# Sequence changes in a minibinder against the alkaline shock family protein YloU

The target was the alkaline shock family protein YloU from Promicromonosporaceae.

Target sequence: MTTPDADAEAPSTVPGTTTIAARALEHLATRLVQDAAHAARRDVSVRLADAGGGMRVSVTVPVVLGAHTTGSIAERGSGLRRSVIEGMRVLAGRSVTTVDVRYSGVRRNDARRVR

Starting binder sequence: MEEILEFLAEYFDGSAVTVILFQYPDPKDGNKKNWLVITITIGPKKPGEKSGKRKVKRKFLTSKEDVLKEFLKPFKRDPEYEMIKKLVKYLLKD

In silico complex, binder last:
């Protein structure tokens, strides 16, 4: 029988308890949506909420038309949801159970003109 | 100047850290990006004290490698260190 570690200070000195989530998750989700939807940051709105052990992400974003954007609205929505779910898991270790996407309108992307 | 990341951690001993990352174009070369990292720390609260000691540090940086290093300094012992590192790397990419 090995004597238990008598270091009573280890649990109280461990810096591993973080009780408030940083706003980094909101910024990450916003960037994931921008990349997936080819949308400008000012056009993207996200909201994060706890949902029974996972996370619900509510997204408002325009449909962006241009050379880099193809697919039906349904296909774009599925791709966007997939990107958010995978990105939050890989980059933040967070399980996203639901991504609600609301399209706010239509935007034309002029990125090709710039070069 | 655009704020692109703000991260707050509070620890059991009453200490806390907030790190804020700003990005802006270099005034001399608009094709280059510059960064400002602001670190706000509150030290551990000792018995008999009302609060831990507060410090603010500002660092103006011109490379992504330096930004990553500076941003991560207060999180070296944080159990989420590797995740924070991946997050900052993602947000620093073009």
């Amino acid at each position: 029988m090995t004597t238990p570690d008598a270091d009573a200070e280890a649990p109280s000195t461990v810096p591993g308890t973080t009780t408030i989530a940083a706003r980094a998750l909101e910024h990450l989700a916003t960037r994931l949506v921008q990349d997936a939807a080819h949308a400008a940051r000012r056009d993207v709105s996200v909201r994060l909420a706890d949902a029974g052990g996972g996370m619900r992400v509510s997204v408002t974003v325009p449909v962006v038309l241009g050379a880099h954007t193809t697919g039906s609205i349904a296909e774009r929505g599925s791709g966007l949801r997939r990107s958010v779910i995978e990105g939050m898991r890989v980059l933040a270790g967070r399980s996203v159970t639901t991504v609600d996407v609301r399209y706010s309108g239509v935007r034309r992307n002029d990125a090709r003109r710039v070069r | 100047m655009e704020e692109i990341l703000e991260f707050l951690a509070e620890y059991f001993d009453g200490s806390a850290v907030t790190v804020i990352l700003f990005q802006y174009p270099d005034p001399k070369d608009g094709n280059k990006k510059n960064w400002l990292v602001i670190t706000i720390t509150i030290g551990p609260k000792k018995p008999g004290e009302k609060s831990g000691k507060r410090k603010v540090k500002r660092k103006f940086l011109t490379s992504k490698e330096d930004v990553l290093k500076e941003f991560l300094k207060p999180f070296k012992r944080d159990p989420e260190y590797e995740m924070i590192k991946k997050l900052v790397k993602y947000l620093l990419k073009d």

All structures were predicted by computation, and all effects were calculated from their interfaces rather than measured.

1. Bearing p.Lys86Trp in its second helix, the binder was predicted to bind less strongly than its parent, the starting design. A flexible, positively charged side chain had given way to a large aromatic one. Neither binder could be placed reliably on the target, so no contact explained the loss, and the change was dropped.

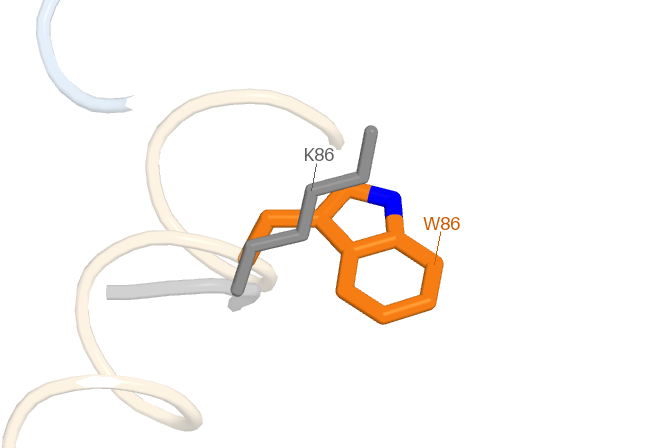
The p.Lys86Trp site with the parent laid onto the new pose, showing the old side chain in gray and the new in orange, with no target residue (blue in the close-ups) near enough to be drawn. Dashes in these pictures mark polar contacts in a single prediction; the discussion ignores those that don't recur across predictions.

2. For p.Met83Phe, in the same helix, the prediction was reduced binding. The change kept the position hydrophobic but replaced a pliable chain with a rigid ring. The binding mode remained uncertain, leaving the cause unresolved, and the starting design stayed the parent.

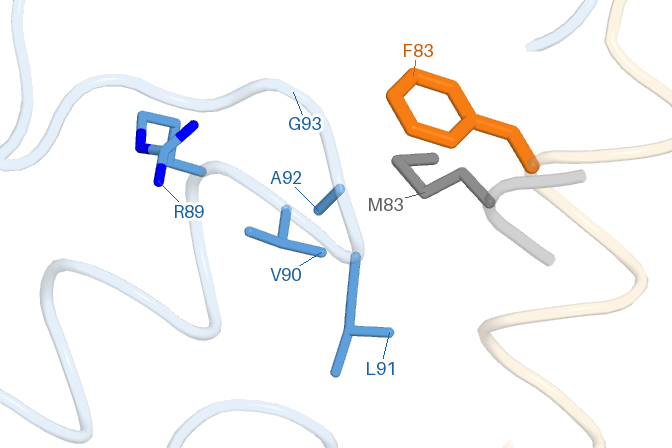
The p.Met83Phe change beside target residues Arg89 to Gly93.

3. Introducing p.Glu6Leu, p.Asp78Asn and p.Glu80Lys gave much tighter predicted binding. A well-defined complex now appeared. In the binder's first strand, Leu6 lay against target Ala21, and their backbones were hydrogen bonded. In a binder loop, Asn78 hydrogen bonded to target Thr18, and Lys80 rested on the same strand residue. Removing three negative charges may have eased the approach to this uncharged stretch, although no single change could be credited. This design became the parent.

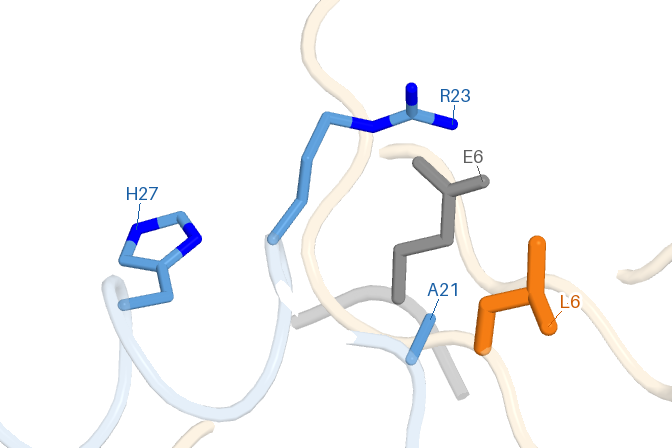
The p.Glu6Leu change with target Ala21, Arg23 and His27.

4. The computed effect of p.Tyr11Phe, p.Lys80Val and p.Tyr90Asp on binding was strongly detrimental. In the parent, binder Tyr11 had touched target Val14, and Lys80 had touched target Thr18. Tyr90, in the second helix, had nestled among target Leu28, Arg31, Leu32 and Leu91, hydrogen bonding to Asp35 and the Arg31 backbone. A short carboxylate would plausibly fit poorly among leucines and beside another aspartate, though its effect was not isolated. The design had no dependable placement and was discarded.

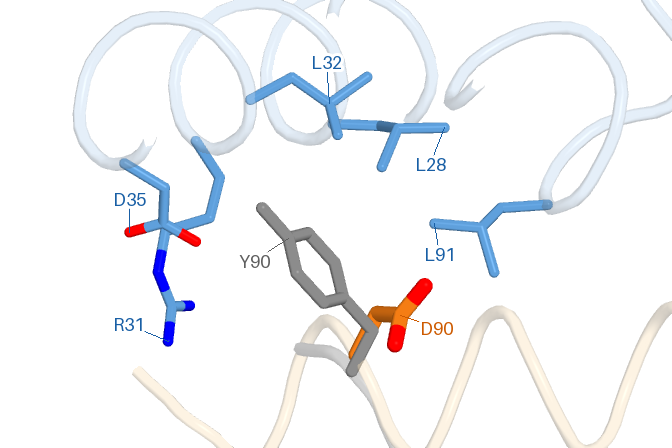
The p.Tyr90Asp change, laid onto the parent's pose, with target Leu28, Arg31, Leu32, Asp35 and Leu91.

5. In comparison to the parent, the binder carrying p.Arg77Ser, p.Asn78Gln and p.Leu87Asn showed a loss of predicted affinity. Ser77 lacked the arginine's hold on target loop residues Ser12 and Val14, whereas Gln78 preserved the hydrogen bond to target Thr18. In the second helix, Asn87 still met target Leu91 and now bonded to its backbone, but no longer reached target Leu28. The binder shifted, and its Leu6 lost the backbone bond to target Ala21. A looser loop and poorer hydrophobic cover may both have contributed. The parent was retained.

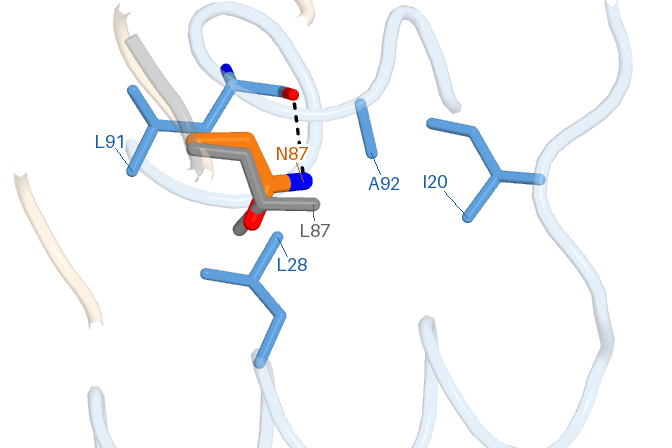
The p.Leu87Asn change with target Ile20, Leu28, Leu91 and Ala92, the parent laid onto the new pose.

6. Bearing p.Arg77Leu alone, the binder was predicted to bind less strongly. Arg77 had hydrogen bonded to the backbone of target Ser12 and had met target Val14 through both packing and a main-chain bond. Leu77 instead leaned on target Thr13, and the binder moved, losing other contacts along target Thr13 to Pro15. The long, polar arginine appeared better suited to this loop's backbone and was kept.

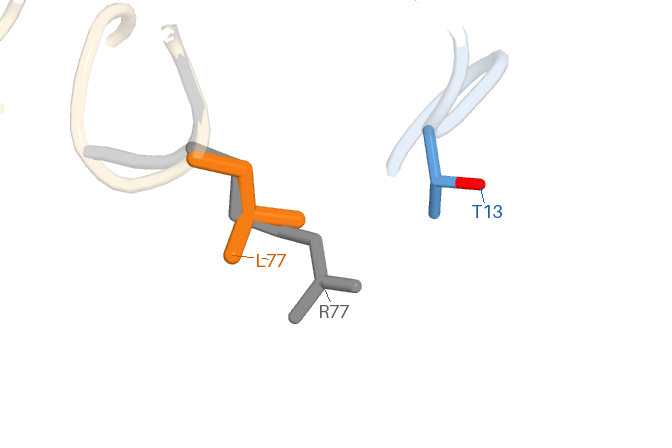
The p.Arg77Leu change with target Thr13, the parent laid onto the new pose.

7. For p.Glu3Thr with p.Asn78Lys, the prediction was reduced binding. In the first strand, Glu3 had bonded through its backbone to target His27, which Thr3 only grazed. Lys78 found no lasting partner in place of the asparagine's bond to target Thr18. Its binder neighbours also suffered: Arg77 lost its backbone bond to target Val14, and Lys80 its packing against Thr18. This suggested a disturbed loop, although either change could have been responsible. Neither was kept.

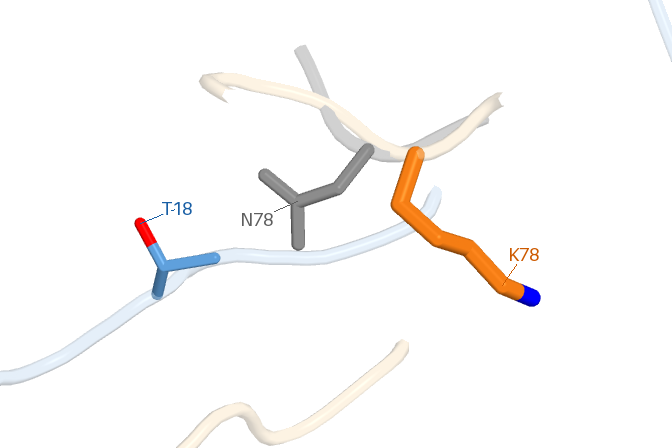
The p.Asn78Lys change with target Thr18.

8. Introducing p.Met83Tyr gave much looser predicted binding. Like the methionine, Tyr83 lay against target Leu91 and Ala92 at the end of a helix, and it added hydrogen bonds to their backbones and that of Gly93. However, binder Leu87 parted from target Leu91, and binder Arg77 and Pro79 lost contacts with the target loop. Since phenylalanine had also fared poorly, a rigid ring probably fitted this site less well than methionine, whatever bonds it added. Met83 was retained.

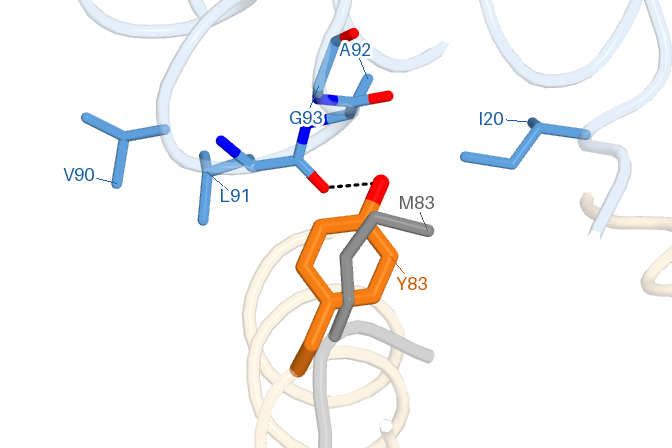
The p.Met83Tyr change with target Ile20 and Val90 to Gly93.

9. The computed effect of p.Phe12Asn with p.Ile84Leu on binding was favorable. Binder loop residue Phe12 had covered target Pro15 and Gly16 and bonded to the Pro15 backbone, whereas Asn12 only brushed that region. In the second helix, Leu84 gave up a marginal contact with target Thr18. The gain may have arisen in the binder's first strand, where Leu8 now met target Thr19 and Glu10 bonded to target Gly16 and Thr17, apparently outweighing contacts lost by binder Arg77, Asn78 and Pro79. Both changes passed into the new parent.

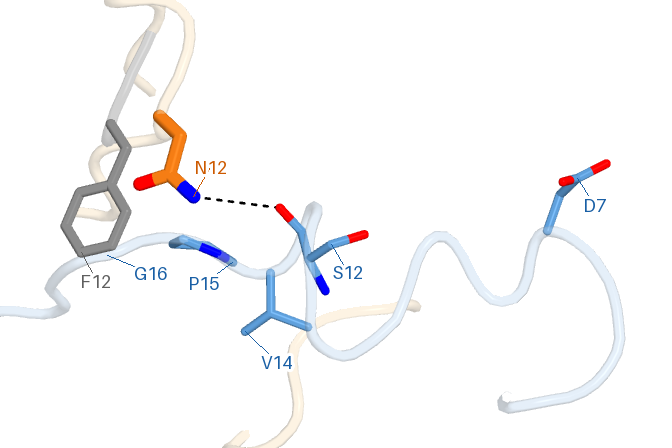
The p.Phe12Asn change with target Asp7, Ser12, Val14, Pro15 and Gly16.

10. Relative to this parent, the binder carrying p.Glu2Ala, p.Tyr11Thr and p.Lys86Glu showed a large loss of predicted affinity. Ala2 could not maintain the salt bridge to target Arg41, and the small Thr11 lost the tyrosine's contact with target Pro15. Position 86 remained peripheral. Binder Leu8 and Glu10 also lost backbone bonds to target Thr19 and Gly16, so weakened strand pairing was a plausible cause. All three changes were dropped.

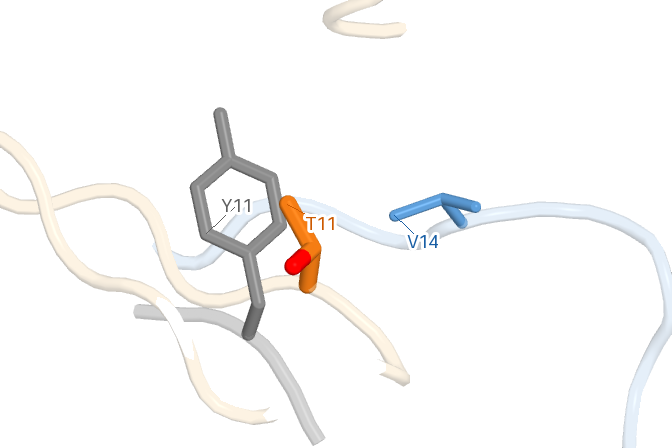
The p.Tyr11Thr change with target Val14, the parent laid onto the new pose.

11. Bearing p.Leu6Phe and p.Ala9Asn in its first strand, the binder was predicted to bind less strongly. Phe6 reproduced the leucine's contacts with target Ala21. Asn9 exchanged the alanine's contact with target Pro15 for packing and a hydrogen bond at target Thr18. Binder Lys80 lost its own bond to Thr18, and binder Pro79 left target Val14. The new amide may have competed with the binder loop, but it was not tested alone. The parent stood.

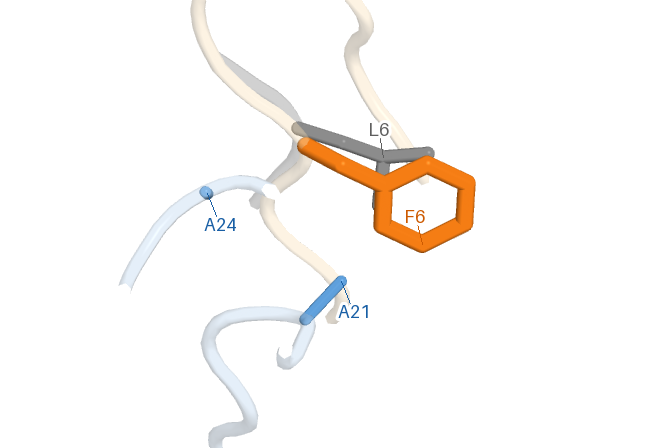
The p.Leu6Phe change with target Ala21 and Ala24.

12. For p.Leu6Glu, which restored the starting residue, the prediction was essentially unaltered binding. Glu6 kept both the backbone bond and the packing with target Ala21, although binder Pro79 lost touch with target Val14. This implied that position 6 worked largely through its main chain, and that the gain in design 3 may have owed more to the loop changes. Leu6 remained in the parent.

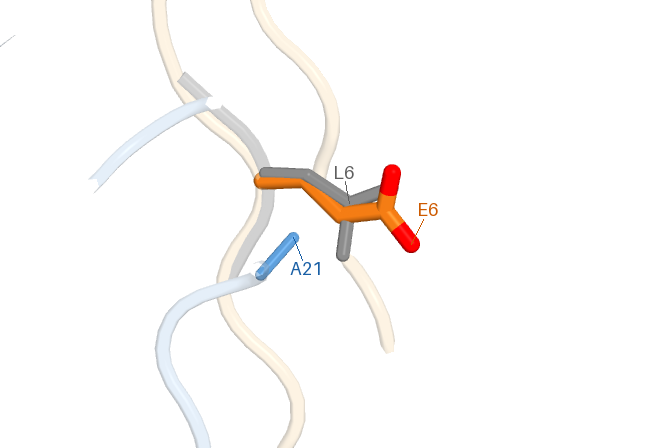
The p.Leu6Glu change with target Ala21.

13. Introducing p.Phe7Arg and p.Tyr11Trp gave much looser predicted binding. Phe7 had lain along target Thr18, Thr19 and Ile20, and Tyr11 against target Pro15, but both replacements made only glancing contacts. The binder shifted, pulling its Leu6 from target Ala21 and ending the packing of its Leu8 against target Thr19. A charge beside the uncharged target strand, or the bulk of the indole, may have upset the pairing. The design was set aside.

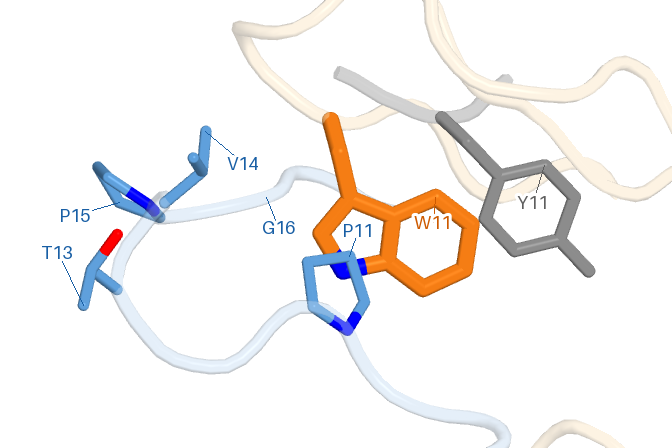
The p.Tyr11Trp change with target Pro11 and Thr13 to Gly16.

14. The computed effect of p.Phe7Tyr with p.Tyr90Asp on binding was strongly detrimental. One change added a hydroxyl beside the target strand, and the other removed the ring seated among target Leu28, Arg31, Leu32 and Leu91. As in design 4, no reliable complex emerged. The shared p.Tyr90Asp was therefore the likelier cause, though it never appeared alone. The parent was kept.

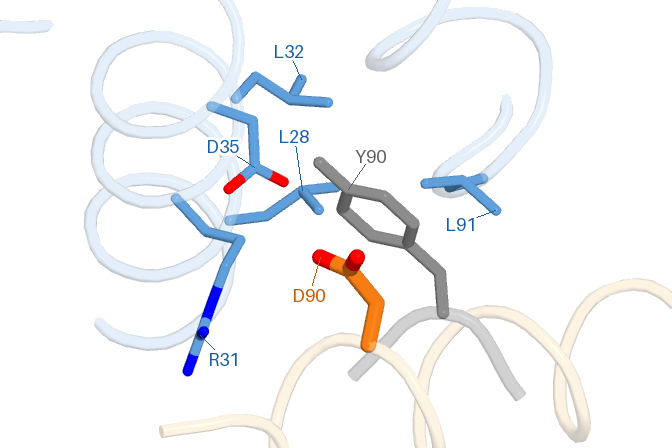
The p.Tyr90Asp change with target Leu28, Arg31, Leu32, Asp35 and Leu91.

15. In comparison to the parent, the binder carrying p.Phe7Val showed a gain in predicted affinity. Val7 only skimmed target Thr18 to Ile20, where the phenylalanine had packed. Elsewhere, binder Asn12 gained packing and a backbone bond with target Pro15, and binder Arg77 recovered its backbone bond to target Val14. Some contacts disappeared, including a salt bridge from binder Glu3 to target Arg23. The compact, strand-favoring valine may have let the binder settle better against the target loop. This design became the parent.

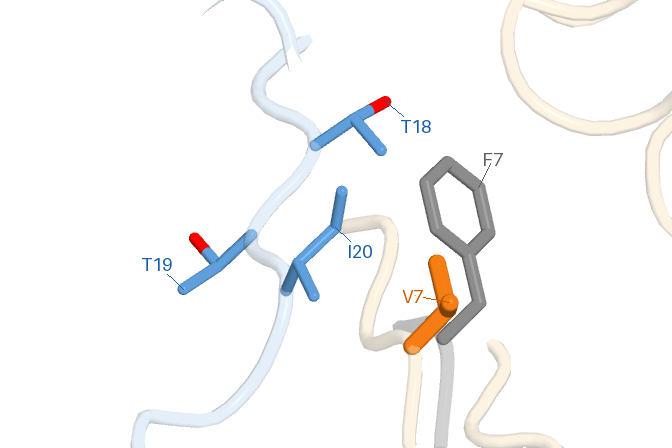
The p.Phe7Val change with target Thr18, Thr19 and Ile20.

16. Bearing p.Glu3Met, p.Leu6Val and p.Leu91Met, the binder was predicted to bind with about the same strength. Met3 traded a faint contact with target Arg23 for a bond from its backbone to target His27, and Val6 preserved the contacts with target Ala21. In the second helix, binder Met91 reached target His27 as well as Leu28. The added contacts brought no evident net benefit, and the changes were not carried forward.

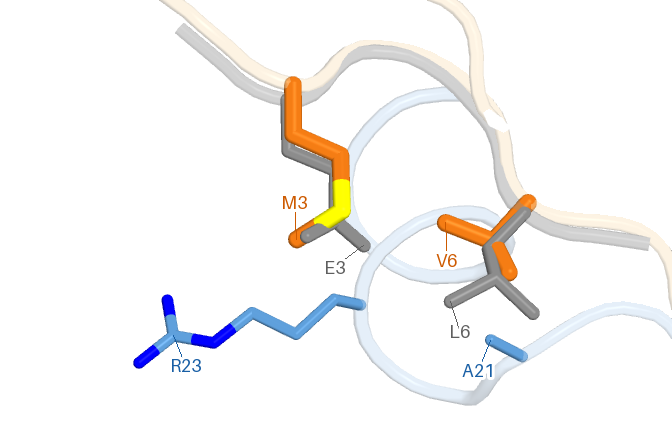
The p.Leu6Val and p.Glu3Met changes with target Ala21 and Arg23.

17. For p.Asn12Asp with p.Lys93Arg, the prediction was no appreciable effect on binding. Asp12 held target Pro15 as the asparagine had. Near the binder's C-terminus, Arg93 kept the bond from its backbone to target Arg31, although it brought two positive charges close together. Both hydrogen bonds used the binder's main chain, which probably explained the tolerance. The parent was unchanged.

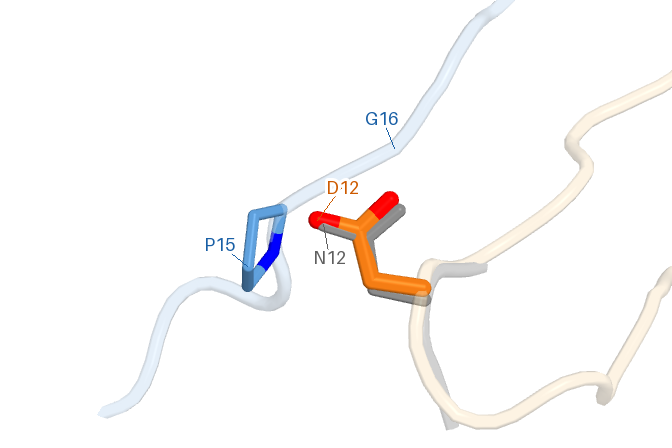
The p.Asn12Asp change with target Pro15 and Gly16.

18. Introducing p.Leu6Glu, p.Val7Ile and p.Asn12Pro left predicted binding steady. Glu6 again held target Ala21, and Ile7, β-branched like valine, touched the target strand just as lightly. Pro12, which has no amide hydrogen, stayed against target Pro15 but lost the backbone bond. New hydrogen bonds from binder Glu10 to target Thr17 and from binder Leu91 to target Arg31 may have compensated. The parent was retained.

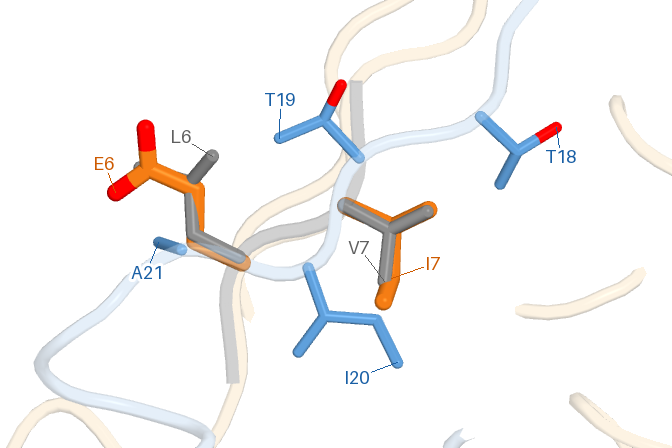
The p.Leu6Glu and p.Val7Ile changes with target Thr18 to Ala21.

19. The computed effect of p.Glu2Lys on binding was roughly neutral. The charge reversal in the first strand replaced a salt bridge to target Arg41 with a pair of like charges, while the backbone of binder Leu91 gained a bond to target Arg31. The salt bridge thus seemed to matter little, which pointed to the other changes as the source of the loss in design 10. Glu2 was kept.

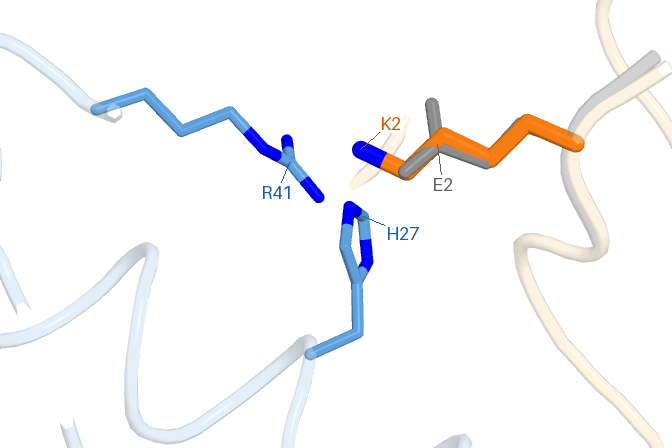
The p.Glu2Lys change with target His27 and Arg41.

Design 15 was the best overall, with a confidently modelled interface and far stronger predicted binding than the starting design. It carried p.Glu6Leu, p.Phe7Val, p.Phe12Asn, p.Asp78Asn, p.Glu80Lys and p.Ile84Leu.

Final binder sequence: MEEILLVLAEYNDGSAVTVILFQYPDPKDGNKKNWLVITITIGPKKPGEKSGKRKVKRKFLTSKEDVLKEFLKPFKRNPKYEMLKKLVKYLLKD

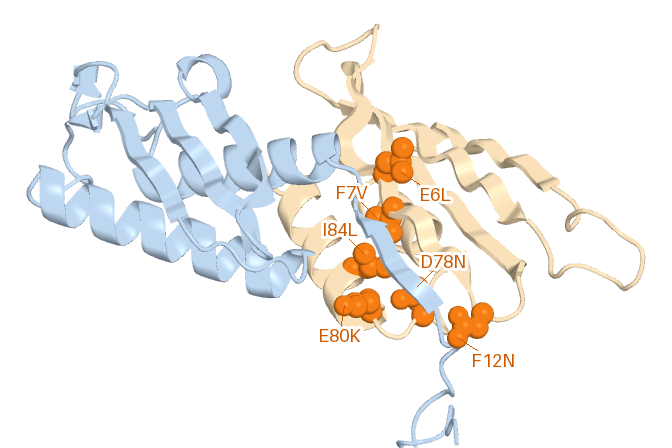
The whole final complex, with the target in pale blue, the binder in pale orange and the side chains that differ from the start as orange spheres.

Taken together, the predictions favored a binder that paired its backbone with target Pro15 to Ala21, using binder positions 6, 8, 10 and 12. Positions 6 and 12 tolerated varied side chains, while position 7 did better with a compact, β-branched residue than with phenylalanine. Every design that replaced binder Tyr11 fared much worse, although each carried other changes. In the adjoining binder loop, the favored arrangement placed Arg77 and Pro79 along target Thr13 and Val14 and the neutral Asn78 at target Thr18, with no acidic residue at 78 or 80.

Against the target helices, the predictions favored a hydrophobic face of binder Met83, Leu87 and Leu91, together with Tyr90, whose ring could cover the target leucines while its hydroxyl reached toward Asp35. They argued most directly against aromatic rings at binder position 83 and leucine at 77 and, from combined changes only, against aspartate at 90, asparagine at 87 and arginine at 7. An extra hydrogen bond or an outlying salt bridge appeared to count for less than keeping the strand, loop and helix seated together.